Designing a minibinder against a bacterial kinase

The binder covers a mainly helical surface, along with nearby strands and loops, on 4-diphosphocytidyl-2-C-methyl-D-erythritol kinase from Hyphomicrobiales. It has 67 residues and three helices. All structures here are models, and the effects on binding are estimates that no experiment has checked.

Target sequence: MHAPAPAEHAPAKINLALHVTGRRADGYHLLESLAVFTESGDNVSVAPAAEDSFSVTGPFAAHLPLNGDNLVMRARDALRALAPHTATPVAISLEKNLPIASGIGGGSSDAAATLRALARHWRIEADLAVLALTLGADVPMCLAAKSLVARGIGEVLEAVTLPPLPLVLVNPGVAVSTPDVFRALERRDNPPLPPLPARMDAEAMANWLRTARNDLEAPARALAPVIGDVLDRLKQAGTPFARMSGSGATCFGLFDSNEAAARAATTLRKDQPDWFIAATTSMR

Starting binder: MFELYLEARNELAEKHALPSSNEDIIAFYRNAIAEGRKTIASTTDKDEKTKAQATVAISAIELGKRL

Modelled complex:
Amino acid sequence: MHAPAPAEHAPAKINLALHVTGRRADGYHLLESLAVFTESGDNVSVAPAAEDSFSVTGPFAAHLPLNGDNLVMRARDALRALAPHTATPVAISLEKNLPIASGIGGGSSDAAATLRALARHWRIEADLAVLALTLGADVPMCLAAKSLVARGIGEVLEAVTLPPLPLVLVNPGVAVSTPDVFRALERRDNPPLPPLPARMDAEAMANWLRTARNDLEAPARALAPVIGDVLDRLKQAGTPFARMSGSGATCFGLFDSNEAAARAATTLRKDQPDWFIAATTSMR
Amino acid sequence: MFELYLEARNELAEKHALPSSNEDIIAFYRNAIAEGRKTIASTTDKDEKTKAQATVAISAIELGKRL
Repeated sequence: MHAPAPAEHAPAKINLALHVTGRRADGYHLLESLAVFTESGDNVSVAPAAEDSFSVTGPFAAHLPLNGDNLVMRARDALRALAPHTATPVAISLEKNLPIASGIGGGSSDAAATLRALARHWRIEADLAVLALTLGADVPMCLAAKSLVARGIGEVLEAVTLPPLPLVLVNPGVAVSTPDVFRALERRDNPPLPPLPARMDAEAMANWLRTARNDLEAPARALAPVIGDVLDRLKQAGTPFARMSGSGATCFGLFDSNEAAARAATTLRKDQPDWFIAATTSMR
Repeated sequence: MFELYLEARNELAEKHALPSSNEDIIAFYRNAIAEGRKTIASTTDKDEKTKAQATVAISAIELGKRL
């Protein structure tokens, strides 16, 4: 009688493009970003328990700071506060497969997965959007976990339909501070995303991506020059297109097939065994 | 919704600007949660409900850091 609770998937979030278009009077940056979510990710599971507990496994478990801010525990506490009579003690297990502070939304995706897992476990039927926003600007998009355009400070979301994209994700083991990257921006009033084409097949996507930018890439490269090496190695491994995701340091390479992505990942792992390298596919 | 979140956050910060014992901080956030829950249960105004939900969420996170 010990069927495991189903794990809640916490995909990586990949900014295929990110344009910084302004800055509000309160200091928040305005952005427009096309984001996709990958089959690679973390996993969150919950179970009934006598008292609350939190455990972490996986290759990046030791890198998670447990003595400070933990978005998984914040998500639990925020949701429990809205439904105290049904929010019984839980054991939360996190399998941390994504590198920390890496520009691919791992912590935000874990928080969103926790909200979904606990809402299901406690049978809470609530719009979780404001809780997600309270946890972080990127958490609302991770709650949806579908291809989207984000606007505003990252919270105004529009779903889009994209083909599955074969990708290789590479992180050189360097954490990059998102606030430091934004602070280092030289220009904050850049042109917005180009209009998406009416039909978004793989050829149209690749052509569109070449007309877009990641405005955070230049400041991030200045702070962590190894990002340039990652982009170069992705191109040397055969990707026709490489770009940094979010504030870095993770970069992605787009490939024509899952098989091409897998071969490139094997080559990259051989050359850089200490780097995080994942061949994956974007979800719809 | 972001503006309502900011209003909730700023109002909580203003009310808690004075130096306080850890016990006083805990009591403050517990009261904020209790008041926010009452508003959520009674209001028909969508914006008031959203702001109260933000108040409850922020307060629960801050309380959890201290317990």

Each trial is compared with the parent sequence, the best design up to that point. Mutations are always in the binder, and the residues they contact belong to the target.

1. Problem: Binder Phe2 rests against target Arg24, Tyr28, Leu133, Ile153 and Glu155, Thr50 meets Val130, and Gly64 grazes Asp77. What do F2Y, T50E and G64D do together? Solution: Predicted affinity is much lower, and no reliable binding pose emerges. Acidic side chains beside nonpolar Val130 and acidic Asp77 may be to blame, but the mutations are not separated.

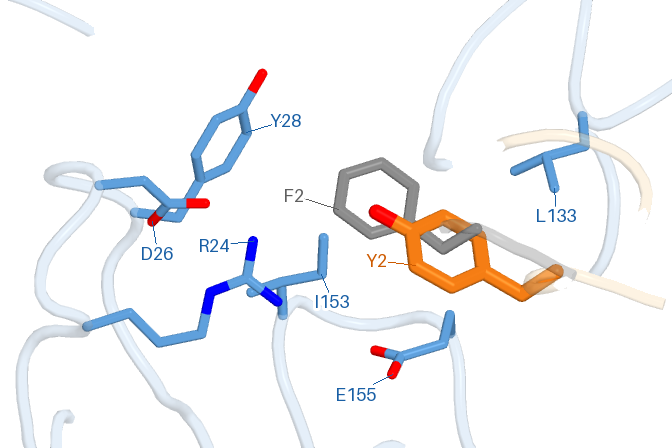
F2Y near target Arg24, Tyr28, Leu133 and Ile153, with the old side chain gray, the new one orange and target residues blue. Each close-up shows one of several predicted models, with close polar atoms joined by dashes; the description keeps to bonds found in a majority of the models.

2. Problem: Arg37 in helix 2 hydrogen-bonds to the backbone of target Ala81 and lies against Ala81 and Pro84. How does R37Y fare? Solution: It is computed to be strongly unfavorable. Tyrosine contacts Leu82 and Pro84 but loses the hydrogen bond, suggesting that arginine's long, flexible donor group suits this helix end.

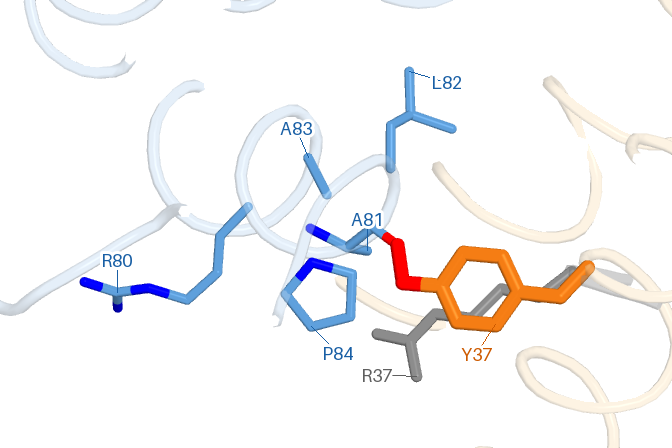
R37Y with target Ala81, Leu82 and Pro84.

3. Problem: Gln53 in helix 3 touches target Val130. What follows from Q53M? Solution: Predicted affinity is higher, and this becomes the parent sequence. Methionine reaches Leu82 and Leu131 as well as Val130, so a flexible nonpolar chain probably suits these greasy neighbors better than an amide.

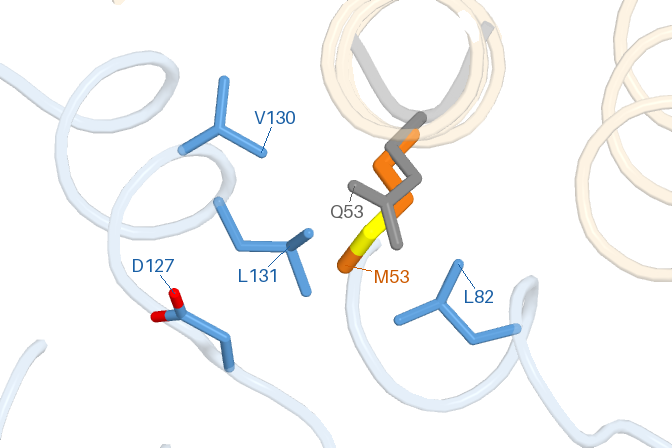
Q53M with target Leu82, Val130 and Leu131.

4. Problem: The binder's terminal Met1 lies on target Ala129, Val130 and Leu133. What is the effect of M1H? Solution: The mutation is computed to be unfavorable. Histidine keeps only Val130, and binder Tyr5 loses Leu133. A rigid, polar ring seems to cover this nonpolar patch poorly.

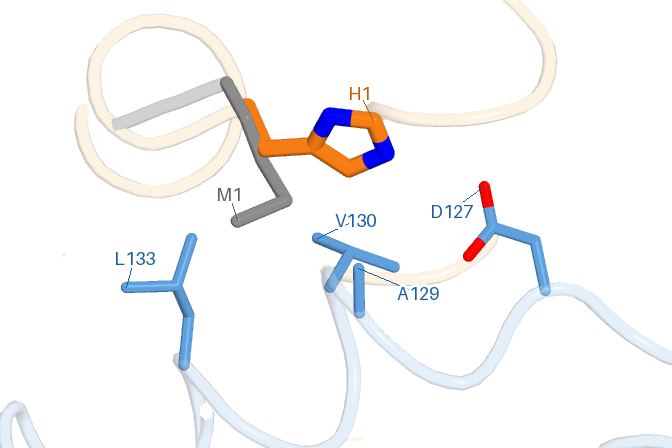
M1H with target Ala129, Val130 and Leu133.

5. Problem: Met1 again starts against Ala129, Val130 and Leu133. What about M1Q? Solution: Predicted affinity is far lower. Glutamine hydrogen-bonds to the Val130 backbone but gives up methionine's packing, and binder Tyr5 again leaves Leu133. The bond apparently cannot replace nonpolar coverage.

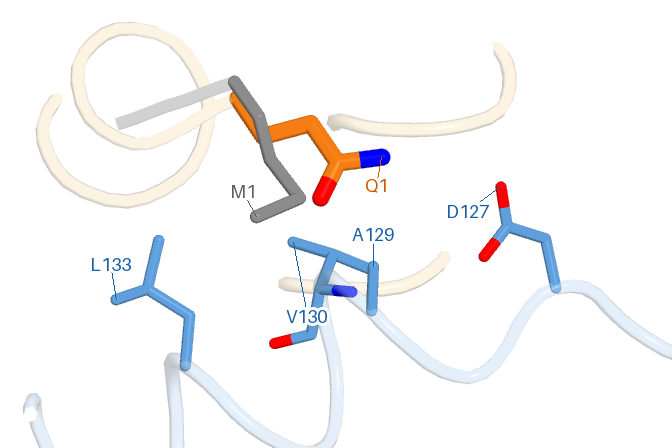
M1Q with target Ala129, Val130 and Leu133.

6. Problem: Ile61 in helix 3 sits against target Arg74 and Ala78. How does I61F compare? Solution: Predicted affinity is lower. The ring keeps Arg74 and trades Ala78 for Leu135, while binder Lys65 is no longer near Arg74. Isoleucine's compact shape may fit better over Ala78.

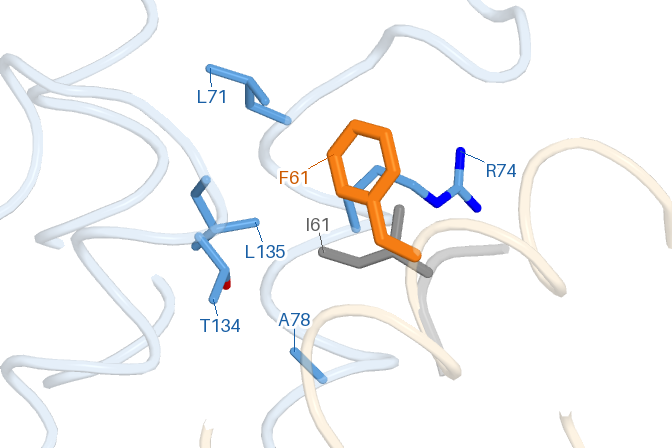
I61F with target Arg74, Ala78 and Leu135.

7. Problem: Phe2 spans target Arg24, Tyr28, Leu133, Ile153 and Glu155. Arg9 only brushes Tyr28 in this model, as Ala54 does Val130 and Thr134. What do F2L, R9K and A54F yield? Solution: Predicted affinity is about unchanged, so the parent sequence stays. Leu2 keeps just Ile153 and Glu155, Lys9 still brushes Tyr28, and Phe54 covers Val130 and Leu133. Binder Thr50 loses Val130, and Met53 and Ala57 lose Leu131. Gains and losses may cancel.

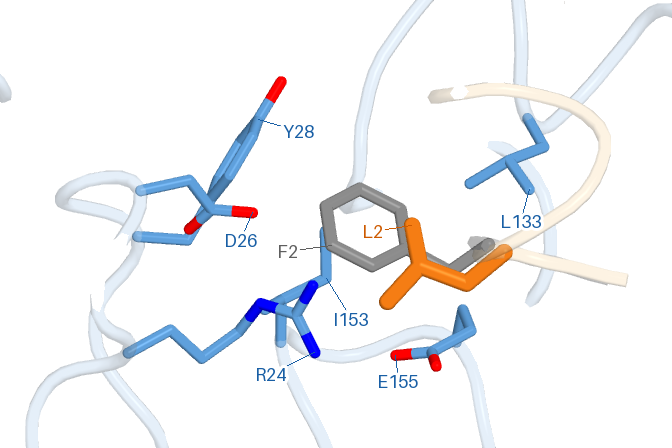
F2L with target Arg24, Tyr28, Ile153 and Glu155.

8. Problem: Phe2 has the same partners, Ile40 skims target Leu82, and Lys65 lies near the like-charged Arg74. What comes of F2K, I40L and K65W? Solution: The set is computed to be highly unfavorable. Lys2 retains only Leu133 and Ile153, Leu40 still skims Leu82, and Trp65 meets Asp69 and Arg74. Binder Met53 gains Asp127, but the same helix 3 contacts vanish as in trial 7. A charge in Phe2's partly nonpolar site is one possible cause.

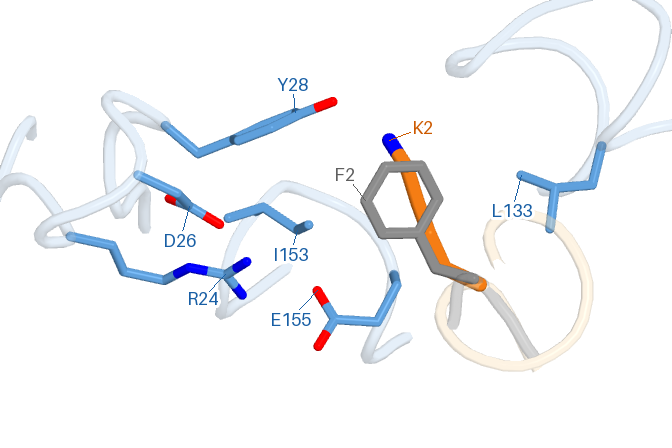
F2K with target Arg24, Tyr28, Leu133 and Ile153.

9. Problem: Phe2 occupies its usual site, while Ala13 and Pro19 have no steady target partners. What do F2L, A13D and P19Y do? Solution: They are computed to be roughly neutral. Leu2 again holds Ile153 and Glu155, and the other two stay off the target. Position 2 apparently can do without a ring in this setting.

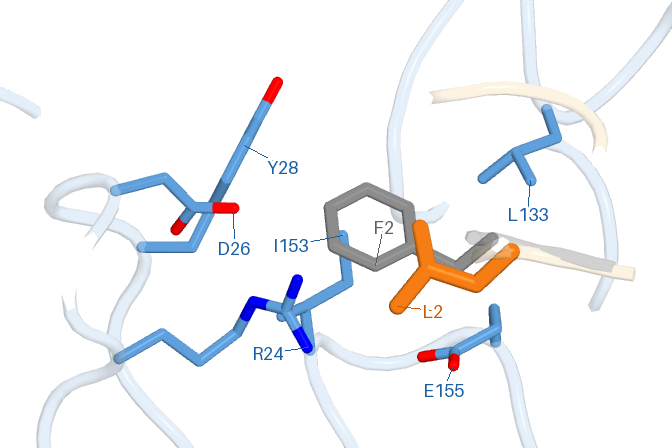
F2L with target Tyr28, Leu133, Ile153 and Glu155.

10. Problem: Met1 and Phe2 flank target Leu133, and Ala60 lightly touches Asp77, Ala78 and Ala81. How do M1I, F2M and A60P fare? Solution: Predicted affinity is much lower, with no dependable pose. Proline could disrupt helix 3, though the other mutations may contribute.

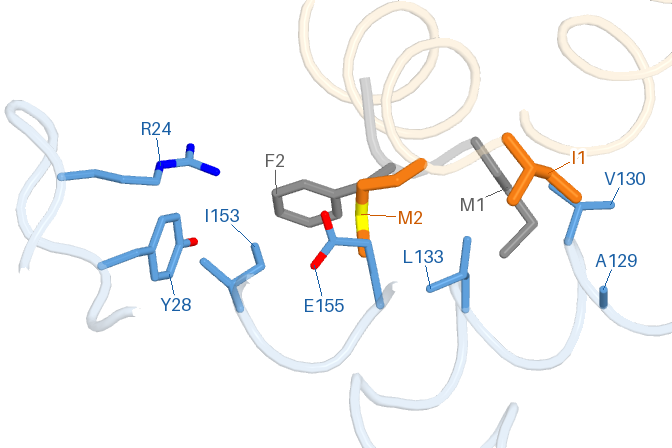
F2M and M1I with target Tyr28, Val130, Leu133 and Ile153.

11. Problem: Glu3 forms a salt bridge with target Arg24, Met53 contacts Leu82, Val130 and Leu131, and Ala57 faces Leu131 and Thr134. What results from E3D, M53L and A57D? Solution: The combination is computed to be very unfavorable, and its placement is uncertain. Burying aspartate against Leu131 is a plausible cause, untested alone.

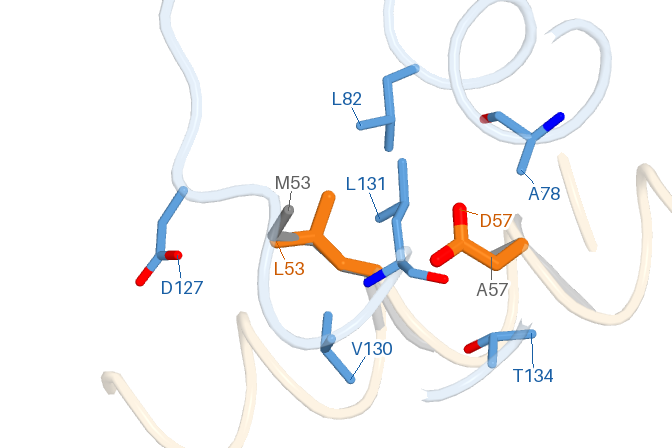
A57D and M53L laid onto the earlier design's pose, with target Leu82, Val130, Leu131 and Thr134.

12. Problem: Tyr5 in helix 1 leans on target Leu133 and Thr134, while Leu18 and Ser20 make no lasting contact. What about Y5F, L18K and S20K? Solution: Predicted affinity stays about level. Phe5 keeps both partners, suggesting that the hydroxyl is dispensable. Neither new lysine engages the target, although binder Lys65 now touches Asp69.

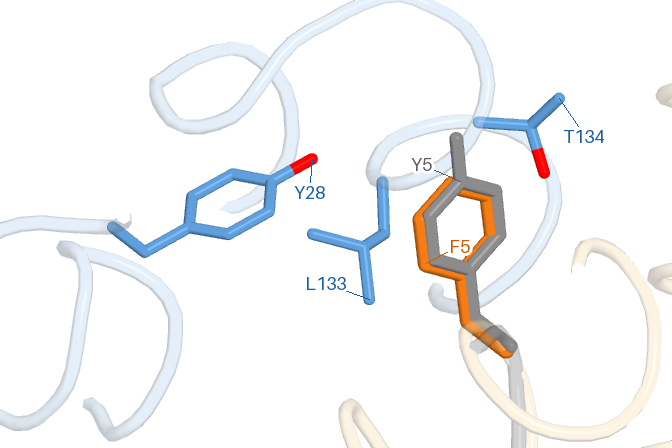
Y5F with target Tyr28, Leu133 and Thr134.

13. Problem: Met1 and Phe2 surround target Leu133, and Ala57 meets Leu131 and Thr134. What happens with M1W, F2Y and A57W? Solution: Predicted affinity is far lower, and the model finds no convincing pose. Three larger side chains may crowd the interface, especially tryptophan in alanine's space, but none is isolated.

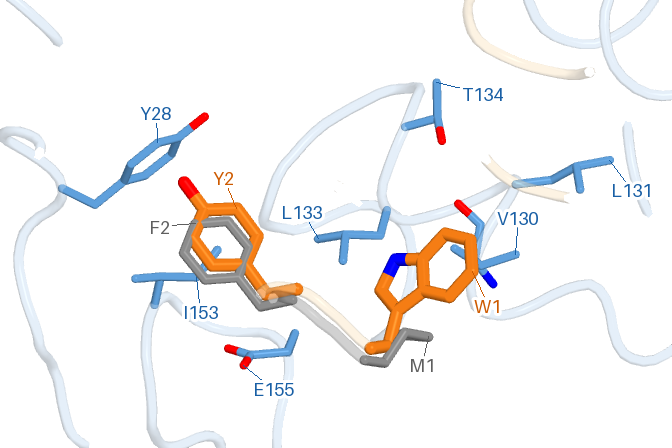
F2Y and M1W laid onto the earlier design's pose, with target Tyr28, Val130, Leu133 and Ile153.

14. Problem: Pro19 has no steady partner, Ala54 grazes target Val130 and Thr134, and Ala60 grazes Asp77, Ala78 and Ala81. How do P19Y, A54F and A60G compare? Solution: They are computed to be favorable and join the parent sequence. Phe54 covers Val130 and Leu133, Gly60 skims Asp77 and Ala81, and Tyr19 stays off the target. Binder Ile33 gains Ala81, Arg37 bonds to the Leu82 backbone, and Met53 reaches Asp127, while Phe2 loses Glu155, Tyr5 loses Leu133 and Thr50 loses Val130. The binder may seat better overall, but no single mutation can be credited.

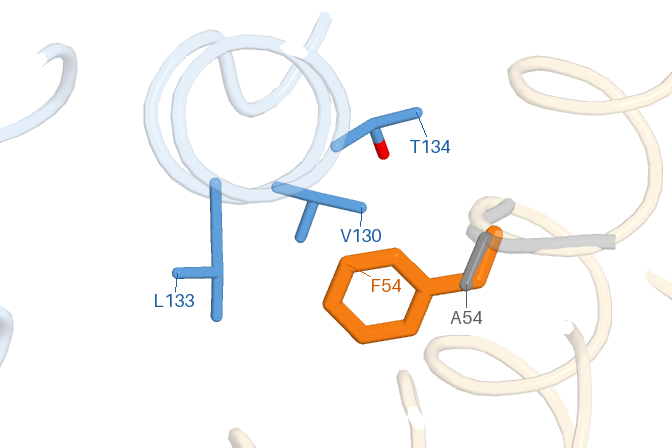
A54F with target Val130, Leu133 and Thr134.

15. Problem: Phe54 now lies over target Val130 and Leu133. What does F54V do? Solution: Predicted affinity hardly moves, and Phe54 stays. Valine touches Thr134 instead, while binder Phe2 regains Glu155 and Thr50 regains Val130. The ring alone therefore seems unlikely to explain the preceding gain.

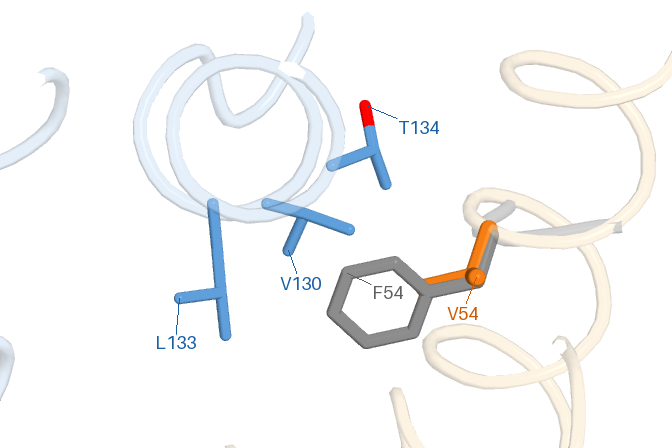
F54V with target Val130, Leu133 and Thr134.

16. Problem: Glu3 pairs with target Arg24 in a salt bridge. What is the effect of E3K? Solution: The charge reversal is computed to be about neutral and is not kept. Lysine has no steady partner, so the bridge probably adds little, perhaps because water competes for both charges.

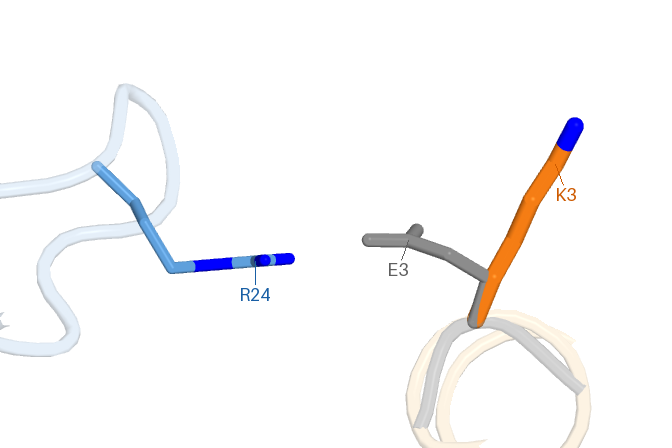
E3K with target Arg24.

17. Problem: Lys65 in helix 3 sits near the positive target Arg74. How does K65R fare? Solution: Predicted affinity is essentially the same, and the parent sequence stands. Arginine contacts Asp69 and forms a salt bridge with it, yet remains near Arg74, where repulsion may offset the attraction.

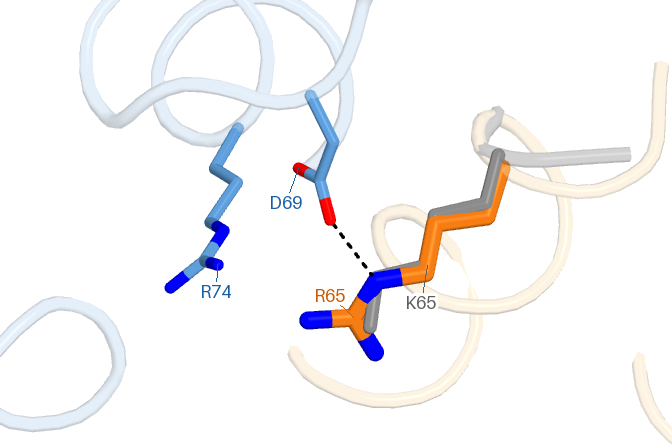
K65R with target Asp69 and Arg74.

The best design carries Q53M from trial 3 and P19Y, A54F and A60G from trial 14. Its modeled interface is confident, and its predicted affinity is much higher than that of the starting binder.

Final binder: MFELYLEARNELAEKHALYSSNEDIIAFYRNAIAEGRKTIASTTDKDEKTKAMFTVAISGIELGKRL

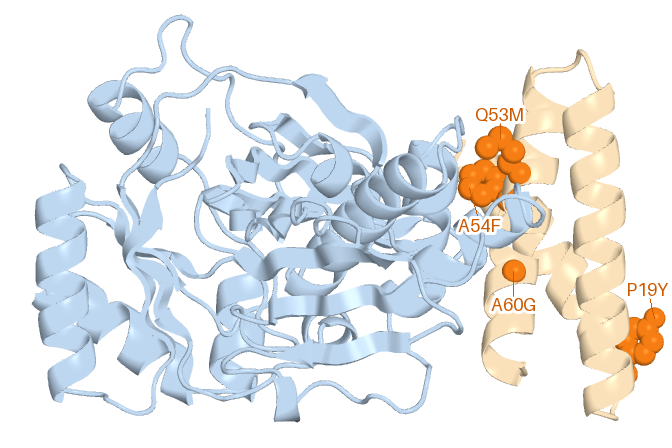
The final complex, with the target pale blue, the binder pale orange and side chains that differ from the start as orange spheres.

The predictions favor nonpolar coverage of the target helix bearing Val130, Leu131 and Leu133. On the binder, methionine beats glutamine at position 53, and both histidine and glutamine at position 1. Position 37 favors arginine over tyrosine, probably for its bond to the target backbone at Ala81 or Leu82. Position 61 prefers isoleucine to phenylalanine over target Ala78, and binder Ile33 and Val56 also rest on Ala81.

Other binder positions allow some choice among largely nonpolar side chains: phenylalanine or valine at 54 and, within combinations, phenylalanine or leucine at 2 and tyrosine or phenylalanine at 5. Salt bridges from positions 3 and 65 bring no clear predicted benefit. With less certainty, since these mutations came in groups, the models favor keeping position 57 small and uncharged, and avoiding proline at 60, lysine or tyrosine at 2, and acidic residues at 50 and 64.